Interviewer: How does a nanobody hold a surface of charges, amides and aromatic rings, when every polar group it buries must give up water? Our target is a galectin from Strongyloidea.

The target sequence is MKLSRLSLRFNINLLKKNGDIALHLNPRFNEKGKGFICGKGKPGCVIRNSLVNGEWGNEEREGKNPFEKGVGFDLEIKNEEYAFQIFVNGERFASYAHRIDPREVGGLQIQGDIELTGIQLVGN

The starting nanobody is EVKLVESGGGLVQPGGSLRLSCAASGSTLSLYEMGWYRQTPGKQRDLVADISPGSITDYGDSVKGRFTISRDNTKNTVYLQMNSLKPEDTAVYYCYGENIGFNEYWGQGTQVTVSS

Predicted starting complex, target first:
Amino acid sequence: MKLSRLSLRFNINLLKKNGDIALHLNPRFNEKGKGFICGKGKPGCVIRNSLVNGEWGNEEREGKNPFEKGVGFDLEIKNEEYAFQIFVNGERFASYAHRIDPREVGGLQIQGDIELTGIQLVGN
Amino acid sequence: EVKLVESGGGLVQPGGSLRLSCAASGSTLSLYEMGWYRQTPGKQRDLVADISPGSITDYGDSVKGRFTISRDNTKNTVYLQMNSLKPEDTAVYYCYGENIGFNEYWGQGTQVTVSS
């Protein structure tokens, strides 16, 4: 028998060609009686991590989850010299210090139960 | 195909200990969210413990302080150390895994019985 979780989870992965992940951005929602991912009593969290040479680093989970189940959003990830700057609905959510040389990022992967209505890649 | 196989269940007296193992084949568990669930007849599976890809752990209130989840990525295996077992811990214990693409995988279950 399989137990399915509710489907408002997604991730955004900024990838190197070798399959490493410079930024794994993973919003999650706790379900009543179903999970402990974000701690008891929290409605959810946004997990940030990197996959470096095939290994996960330390998770960053701080900050209030700016995403709401079933609610559309605008997500911006600015690739700055020392960090990715992450904005949700025009407001800064988090800064994520680079663990992989940001010049080696060459791919974007979006996974999960979301409807993508627009995407813009802006270069300098 | 990913397969998860539990072992280590059995009959134990109250106050005893067991260690469950969940061995994986077909994929590398280091990329997975992993967990242990338990189920008694007629009830839904309850989450007992989980461990993130970055090895952050969490536990249900009824087992916190008594159970410890861990992983050994070199053996592609996740463990649940169960100490100070109580009759209420009697259940079928299932290993659970979820990859970053949200594909869910379950083991076959292993019976744990805590009885005098």

Designer: It needs to match both shape and chemistry. Nothing here is measured; every structure and outcome is predicted. Numbering is sequential along each chain, without an antibody scheme. Changes are always in the binder, and the baseline is the best design so far.

Interviewer: Is the E33D+I56V mutant a poorer binder than the starting design?

Designer: No, it is predicted to bind better, and becomes the baseline. The start has no reliable docked position. Now Asp33 in CDR1 forms a salt bridge with target Arg28, and Val56 in CDR2 rests against target Glu59 and Arg61. Either shortened side chain could be responsible.

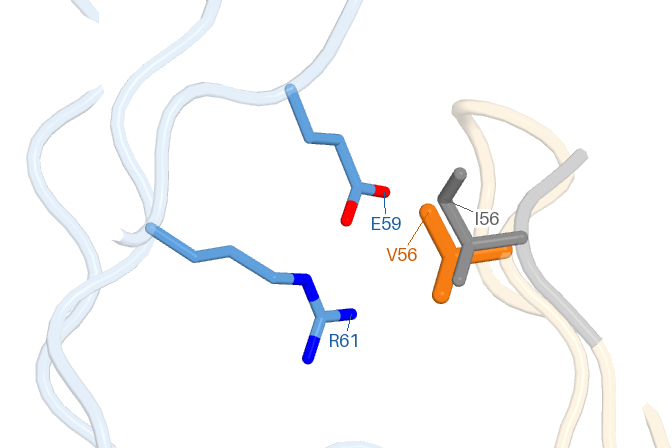
I56V beside target Glu59 and Arg61, with the old side chain gray, the new one orange and target residues blue. Only one of the repeated predictions is pictured each time, with dashes for its possible hydrogen bonds; the discussion ignores those that don't recur across predictions.

Interviewer: Would D50S+I100R lose grip on the target?

Designer: Yes, its predicted grip loosens greatly, and no dependable pose remains. In the baseline, Asp50 in CDR2 hydrogen-bonds to the backbone of target Phe36, and the backbone of Ile100 in CDR3 bonds to target Asn11. Removing an acid and adding a base may suit this arginine-rich face poorly.

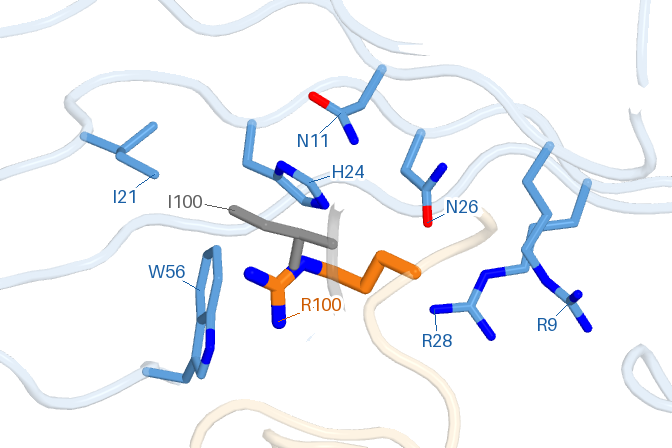
I100R with target Asn11, His24 and Arg28.

Interviewer: Is binding worse or better with P53G+Y96F+F102Y?

Designer: Better, by prediction, so all three stay. Tyr102 in CDR3 keeps phenylalanine's packing and adds hydrogen bonds to target Asn11, Asn26 and the Phe10 backbone, as suits a hydroxyl among polar groups. Phe96 gains contact with target Phe36, while Gly53 gives up most of proline's contact with target Trp56. The credit can't be divided.

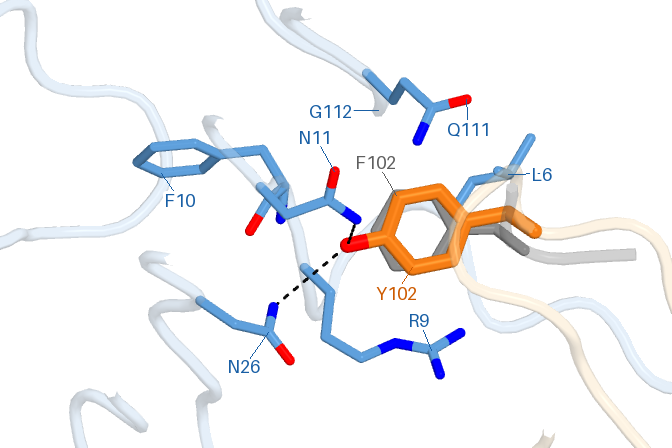
F102Y among target Phe10, Asn11 and Asn26.

Interviewer: With E98M+Y102V, does the binder become less sticky?

Designer: Yes, far less sticky in the model. Glu98 in CDR3 forms salt bridges with target Arg5 and Arg9, whereas neutral methionine merely lies against Arg9. Val102 loses the tyrosine's hydrogen bonds and reaches only target Gly112.

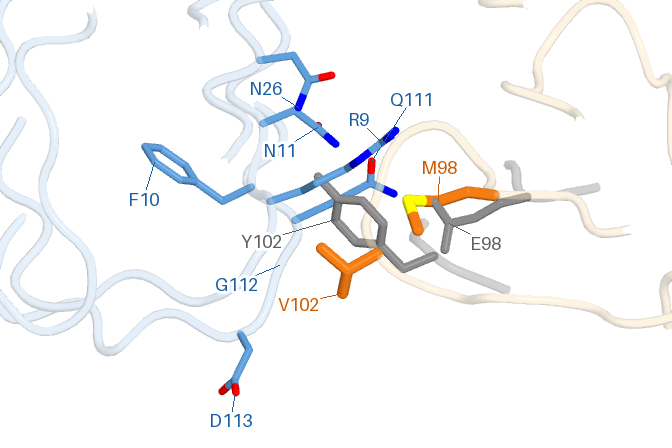
Y102V and E98M near target Arg9, Asn11 and Gly112.

Interviewer: Which direction does binding move with S30G+S52T+G101S?

Designer: Upward, in the prediction, giving a new baseline. Ser101 hydrogen-bonds to target Gln111, which glycine only grazed, and Thr52 retains serine's bond to target Glu59. Gly30 loses a backbone bond to target Trp56, but nearby Tyr32 gains bonds to target Asn49 and Glu59, so part of the benefit may be indirect.

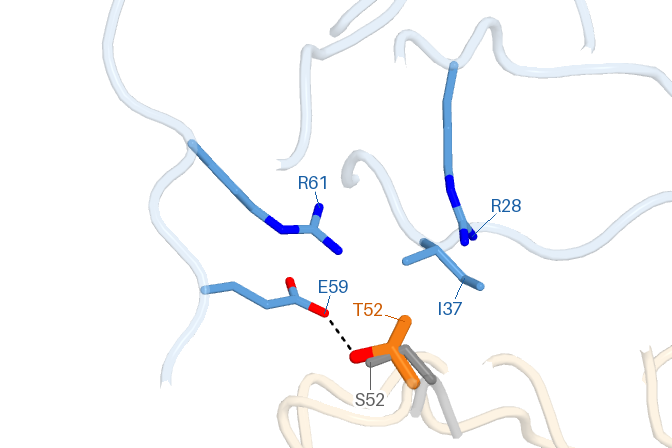
S52T near target Glu59 and Arg61.

Interviewer: Would V56T+Y102F hurt how this binder sticks?

Designer: Yes, it's predicted to hurt badly. Thr56 gains a hydrogen bond to target Glu59, but Phe102, lacking the hydroxyl, only packs. Binder Tyr32 also loses its hydrogen bonds and its contact with target Trp56. The new bond apparently can't compensate.

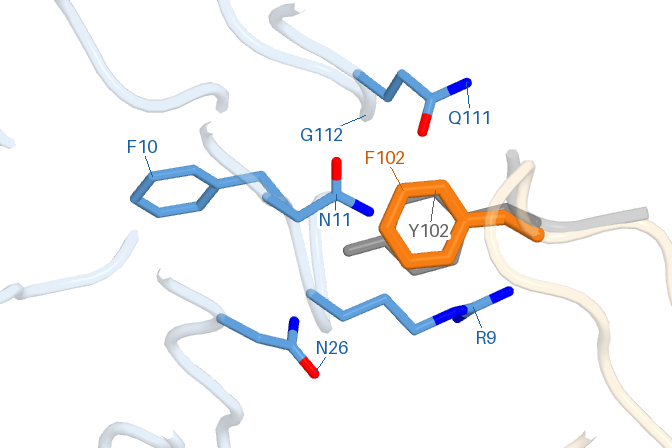
Y102F with target Phe10, Asn11 and Asn26.

Interviewer: Is T28I+L29V a poorer binder?

Designer: No, it is expected to bind better, and both CDR1 changes carry forward. Position 29 trades leucine's packing on target Leu51 for a backbone hydrogen bond to target Trp56, and binder Glu98 regains its bridge to target Arg5. Position 28 makes no lasting contact either way. The loop may simply settle differently.

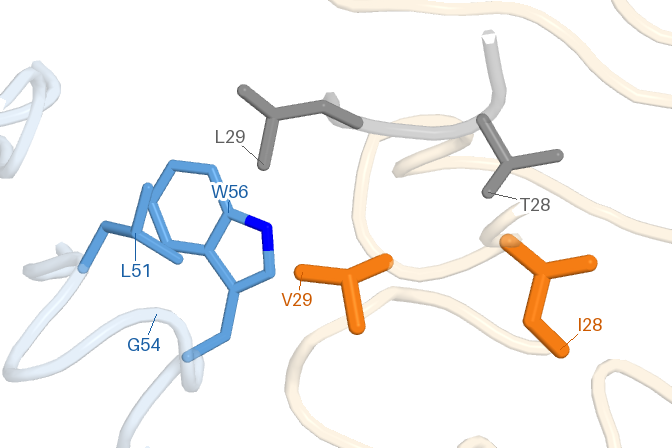
L29V and T28I near target Leu51 and Trp56, with the old binder laid onto the new pose.

Interviewer: Would Y59K+E98Q+I100Y lose grip?

Designer: Yes, a great deal of its modelled grip. Gln98 hydrogen-bonds to target Arg9 but lacks the charge for glutamate's salt bridges. Tyr100 exchanges contact with target His24 for Trp56 and Gln111, losing its backbone bond to the latter. Lys59 drops an already faint contact. I suspect the charge changes, though nothing isolates them.

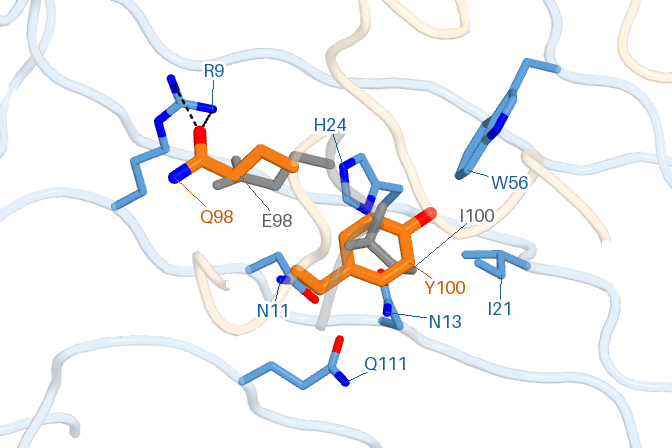
I100Y and E98Q near target Arg9, His24 and Trp56.

Interviewer: Is binding worse or better with I100R+Y102M+E104Y?

Designer: Much worse, as computed, and the pose shifts. Arg100 reaches target Leu15, Gly19 and Ile21, and Tyr104 finds target Arg5. But Met102 makes none of tyrosine's hydrogen bonds, and binder Asp61 loses its salt bridge to target Lys40. New contacts need not mean a better fit.

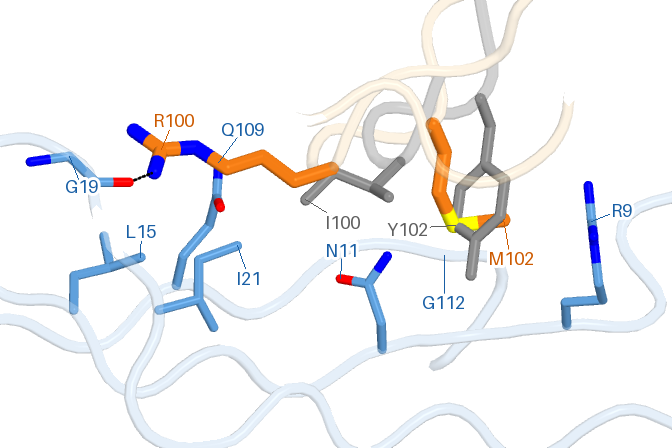
Y102M and I100R near target Arg9, Leu15 and Ile21.

Interviewer: Does V29L+Y102F make the binder less sticky?

Designer: Yes, less sticky by prediction. Leu29 preserves the backbone bond to target Trp56, while Phe102 again packs without hydrogen bonding. That points toward the missing hydroxyl, whose loss a new bridge from binder Glu104 to target Arg9 doesn't seem to offset.

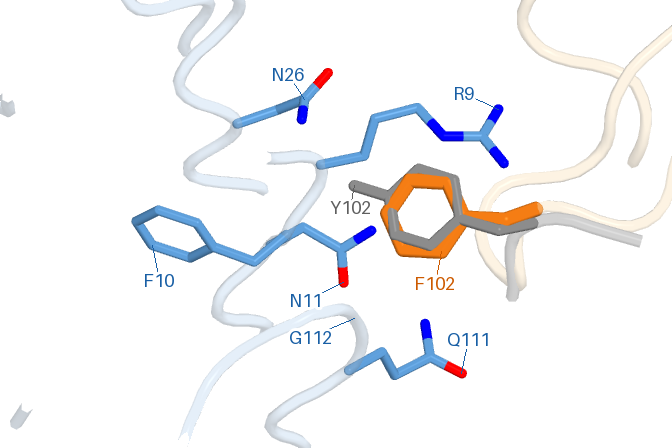
Y102F beside target Arg9, Asn11 and Asn26.

Interviewer: Which direction does binding move with Y32W+V56G+F96Y?

Designer: Sharply downward in the model. Trp32 packs broadly and bonds to target Asn26, but gives up tyrosine's bonds to target Asn49 and Glu59. Gly56 has no side chain to rest on target Glu59 and Arg61, and binder Val29 loses its backbone bond. Position 96, by now without steady contact, only brushes target Arg9 as tyrosine.

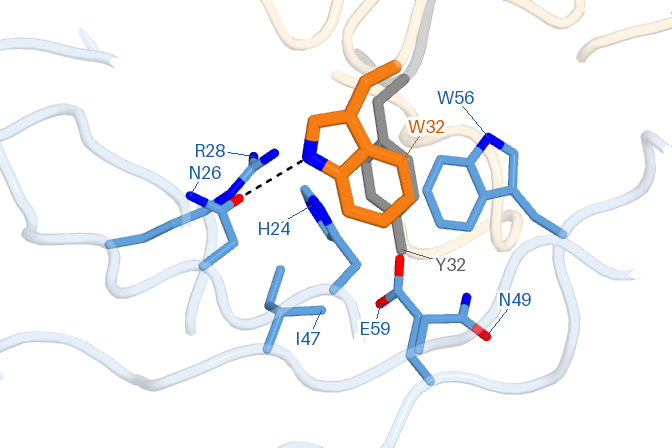
Y32W among target Asn26, Asn49, Trp56 and Glu59.

Interviewer: Would T52I+G53F hurt?

Designer: Yes, it's predicted to hurt severely. Ile52 packs against target Ile37 and Glu59 but cannot hydrogen-bond to that carboxylate as threonine does. Phe53 leans on target Trp56, which glycine hardly reaches. Greasy bulk may crowd this part of CDR2 while depriving the acid of a partner.

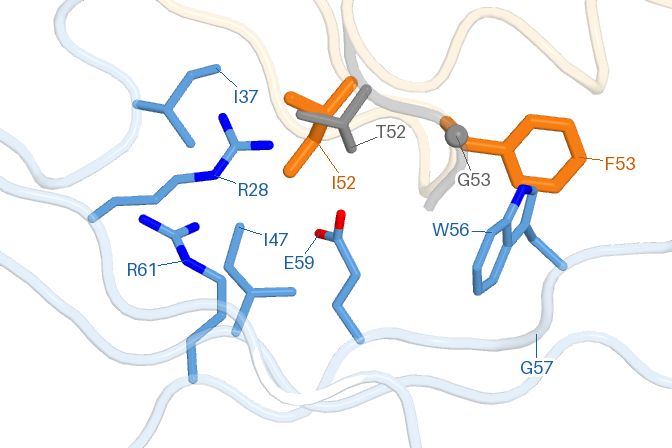
T52I and G53F near target Ile37, Trp56 and Glu59.

Interviewer: Is Y59V+Y102H a poorer binder?

Designer: Yes, a poorer one in the prediction. Position 59 is marginal before and after. His102 lies against target Arg9 and Gln111 without making tyrosine's hydrogen bonds. Its ring is polar, but probably too short to reach the same partners.

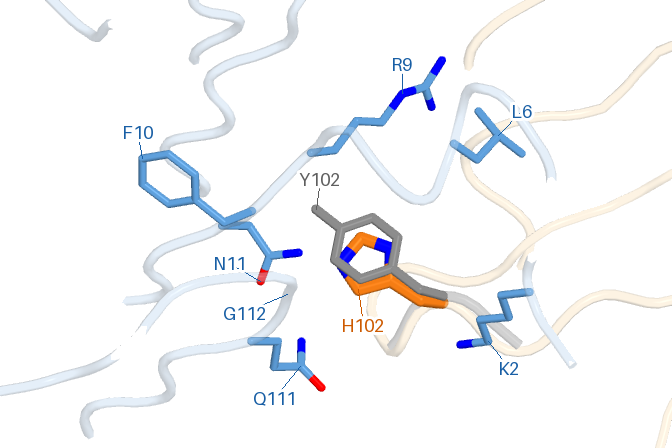
Y102H near target Arg9, Asn11 and Gln111.

Interviewer: Would G53V+E98Y+Y102W lose grip?

Designer: Yes, its computed grip loosens greatly, and the binder moves. Val53 gains packing on target Trp56, while Tyr98 and Trp102 both meet target Leu6. Gone are the salt bridges at 98, the hydrogen bonds at 101 and 102, and framework Leu47's packing on target Gly35 and Phe36. Larger side chains seem a poor trade for those contacts.

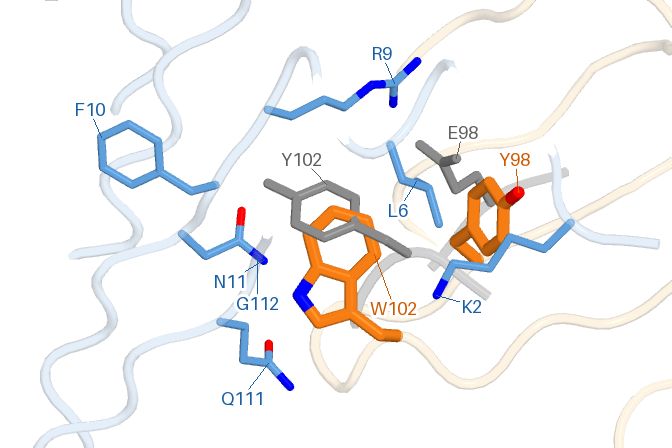
Y102W and E98Y near target Leu6, Arg9 and Gln111.

Interviewer: Is binding worse or better with Y59T+Y102N?

Designer: Worse, the model says. Thr59 remains peripheral. Asn102 only skims the residues around tyrosine's site, and binder Ile100 loses its backbone bond to target Gln111. Polarity without the ring's reach and packing appears insufficient.

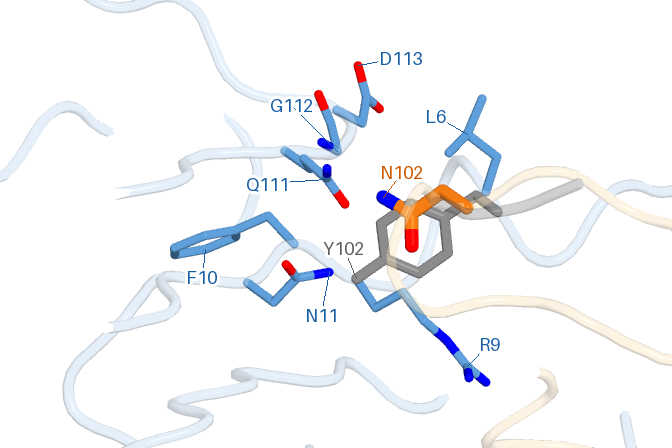
Y102N near target Arg9, Asn11 and Gly112.

Interviewer: Does Y32K+V56I+Y102K make it less sticky?

Designer: Yes, far less by prediction, with no trustworthy pose to inspect. Both hydrogen-bonding tyrosines become flexible cations near target arginines, which plausibly repel them. The effect of restoring Ile56 can't be separated out.

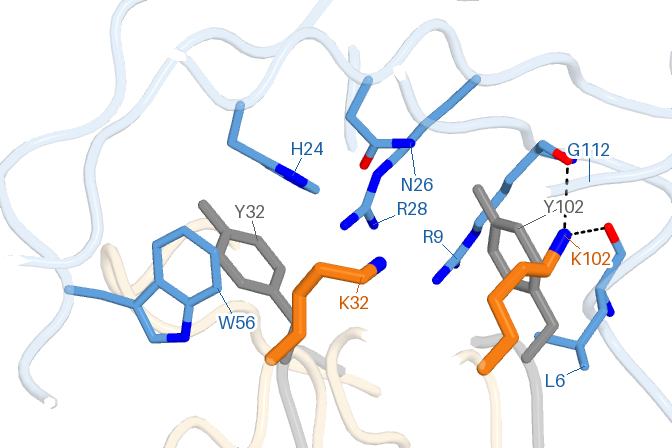
Y102K and Y32K with target Arg9, Arg28 and Trp56.

Interviewer: Which direction does binding move with V29L+D33E+Y102M?

Designer: Steeply downward, as modelled. Glu33 keeps the bridge to target Arg28 and adds target Arg5 and Arg9, which looks attractive. Yet Met102 loses tyrosine's hydrogen bonds, and the backbone bonds from position 29 to target Trp56 and from 100 to target Gln111 disappear. The extra charge pairing apparently doesn't cover those losses.

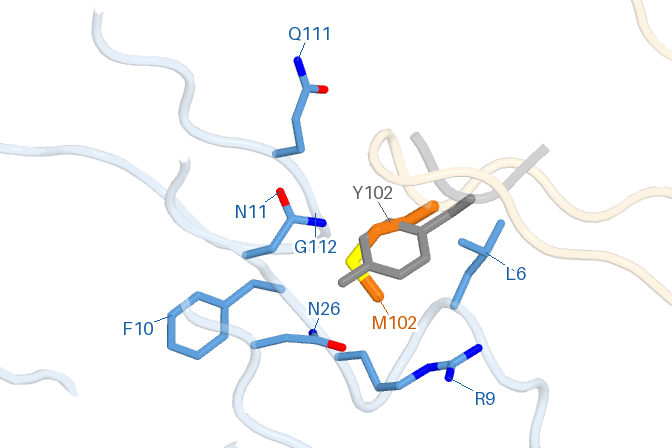
Y102M with target Phe10, Asn11 and Asn26.

Interviewer: Would D33N+D50L+V56A hurt?

Designer: Yes, it's expected to hurt. Neutral Asn33 loses the salt bridge to target Arg28, though binder Glu98 picks up that arginine and releases target Arg5. Leu50 touches target Gly35 but cannot replace aspartate's bond to the target Phe36 backbone. Ala56 scarcely reaches valine's packing partners.

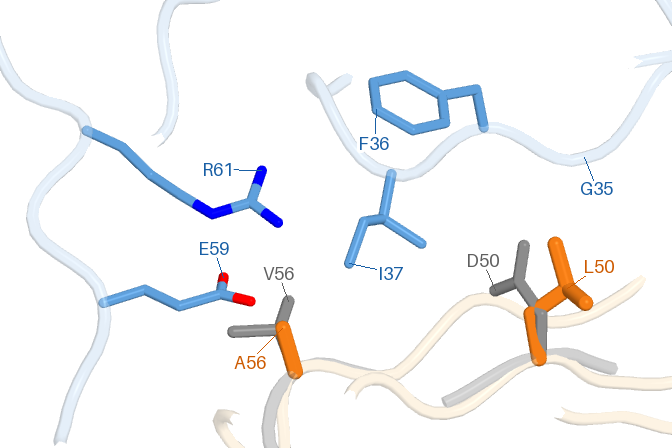
D50L and V56A near target Gly35, Phe36, Glu59 and Arg61.

Interviewer: Is V29I+S101E a poorer binder?

Designer: No, it is predicted to be about equivalent, so the baseline stands. Ile29 keeps the backbone bond to target Trp56. Glu101 packs against target Gln111 instead of hydrogen-bonding, and binder Glu98 loses target Arg5, while binder Asp50 and Thr52 gain contact with target Ile37. These may balance out.

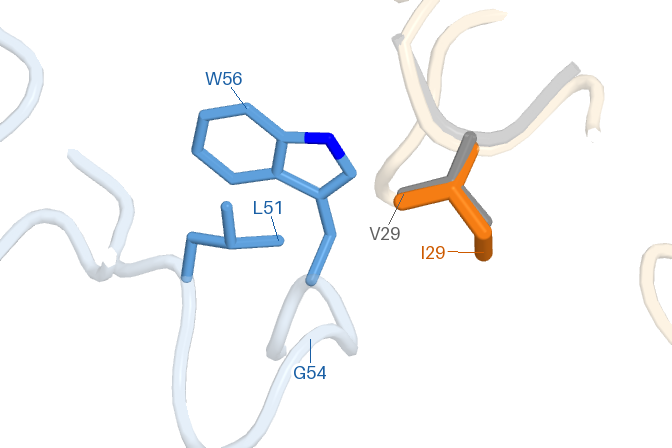
V29I beside target Leu51, Gly54 and Trp56.

Interviewer: Which design comes out best overall?

Designer: The one completed by T28I+L29V, which also carries S30G+E33D+S52T+P53G+I56V+Y96F+G101S+F102Y. It has a confidently modelled interface and is predicted to bind far better than the start.

Its sequence is EVKLVESGGGLVQPGGSLRLSCAASGSIVGLYDMGWYRQTPGKQRDLVADITGGSVTDYGDSVKGRFTISRDNTKNTVYLQMNSLKPEDTAVYYCFGENISYNEYWGQGTQVTVSS

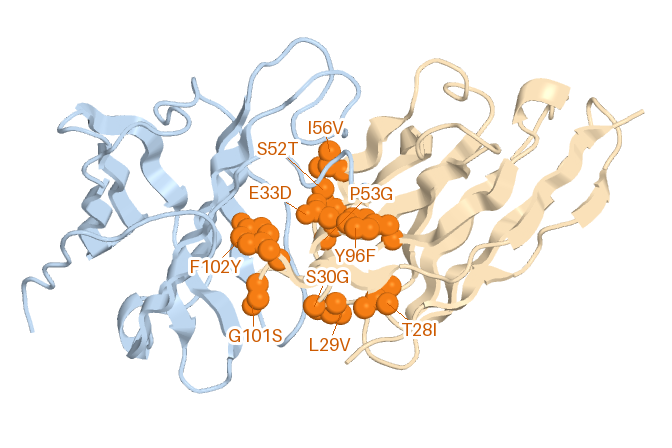
The final complex, with the target pale blue, the binder pale orange and side chains that differ from the start as orange spheres.

Interviewer: So what does this target want from a binder?

Designer: The predictions favor tyrosine at 102, its ring against target Arg9, Phe10 and Gly112, with hydrogen bonds to target Asn11, Asn26 and the Phe10 backbone. Every mutant replacing it fares worse, though each carries other changes too. Binder Tyr32 similarly combines packing on target Trp56 with bonds to target Asn49 and Glu59.

They also favor acids: Asp33 facing target Arg28, Glu98 facing target Arg5 and Arg9, Asp50 at the target Phe36 backbone, and framework Asp61 opposite target Lys40. In CDR2, they prefer a small hydroxyl side chain at 52 for target Glu59, with glycine at 53 and valine at 56. Binder Val29 and Ile100 contribute backbone bonds, and framework Leu47 packs on target Phe36. Positions 29 and 101 appear to allow some variation.

Avoid adding positive charge, neutralizing those acids, or trading well-placed hydrogen bonds for bulk. Across these mutants, extra packing does not make up for lost polar anchors in the predicted binding.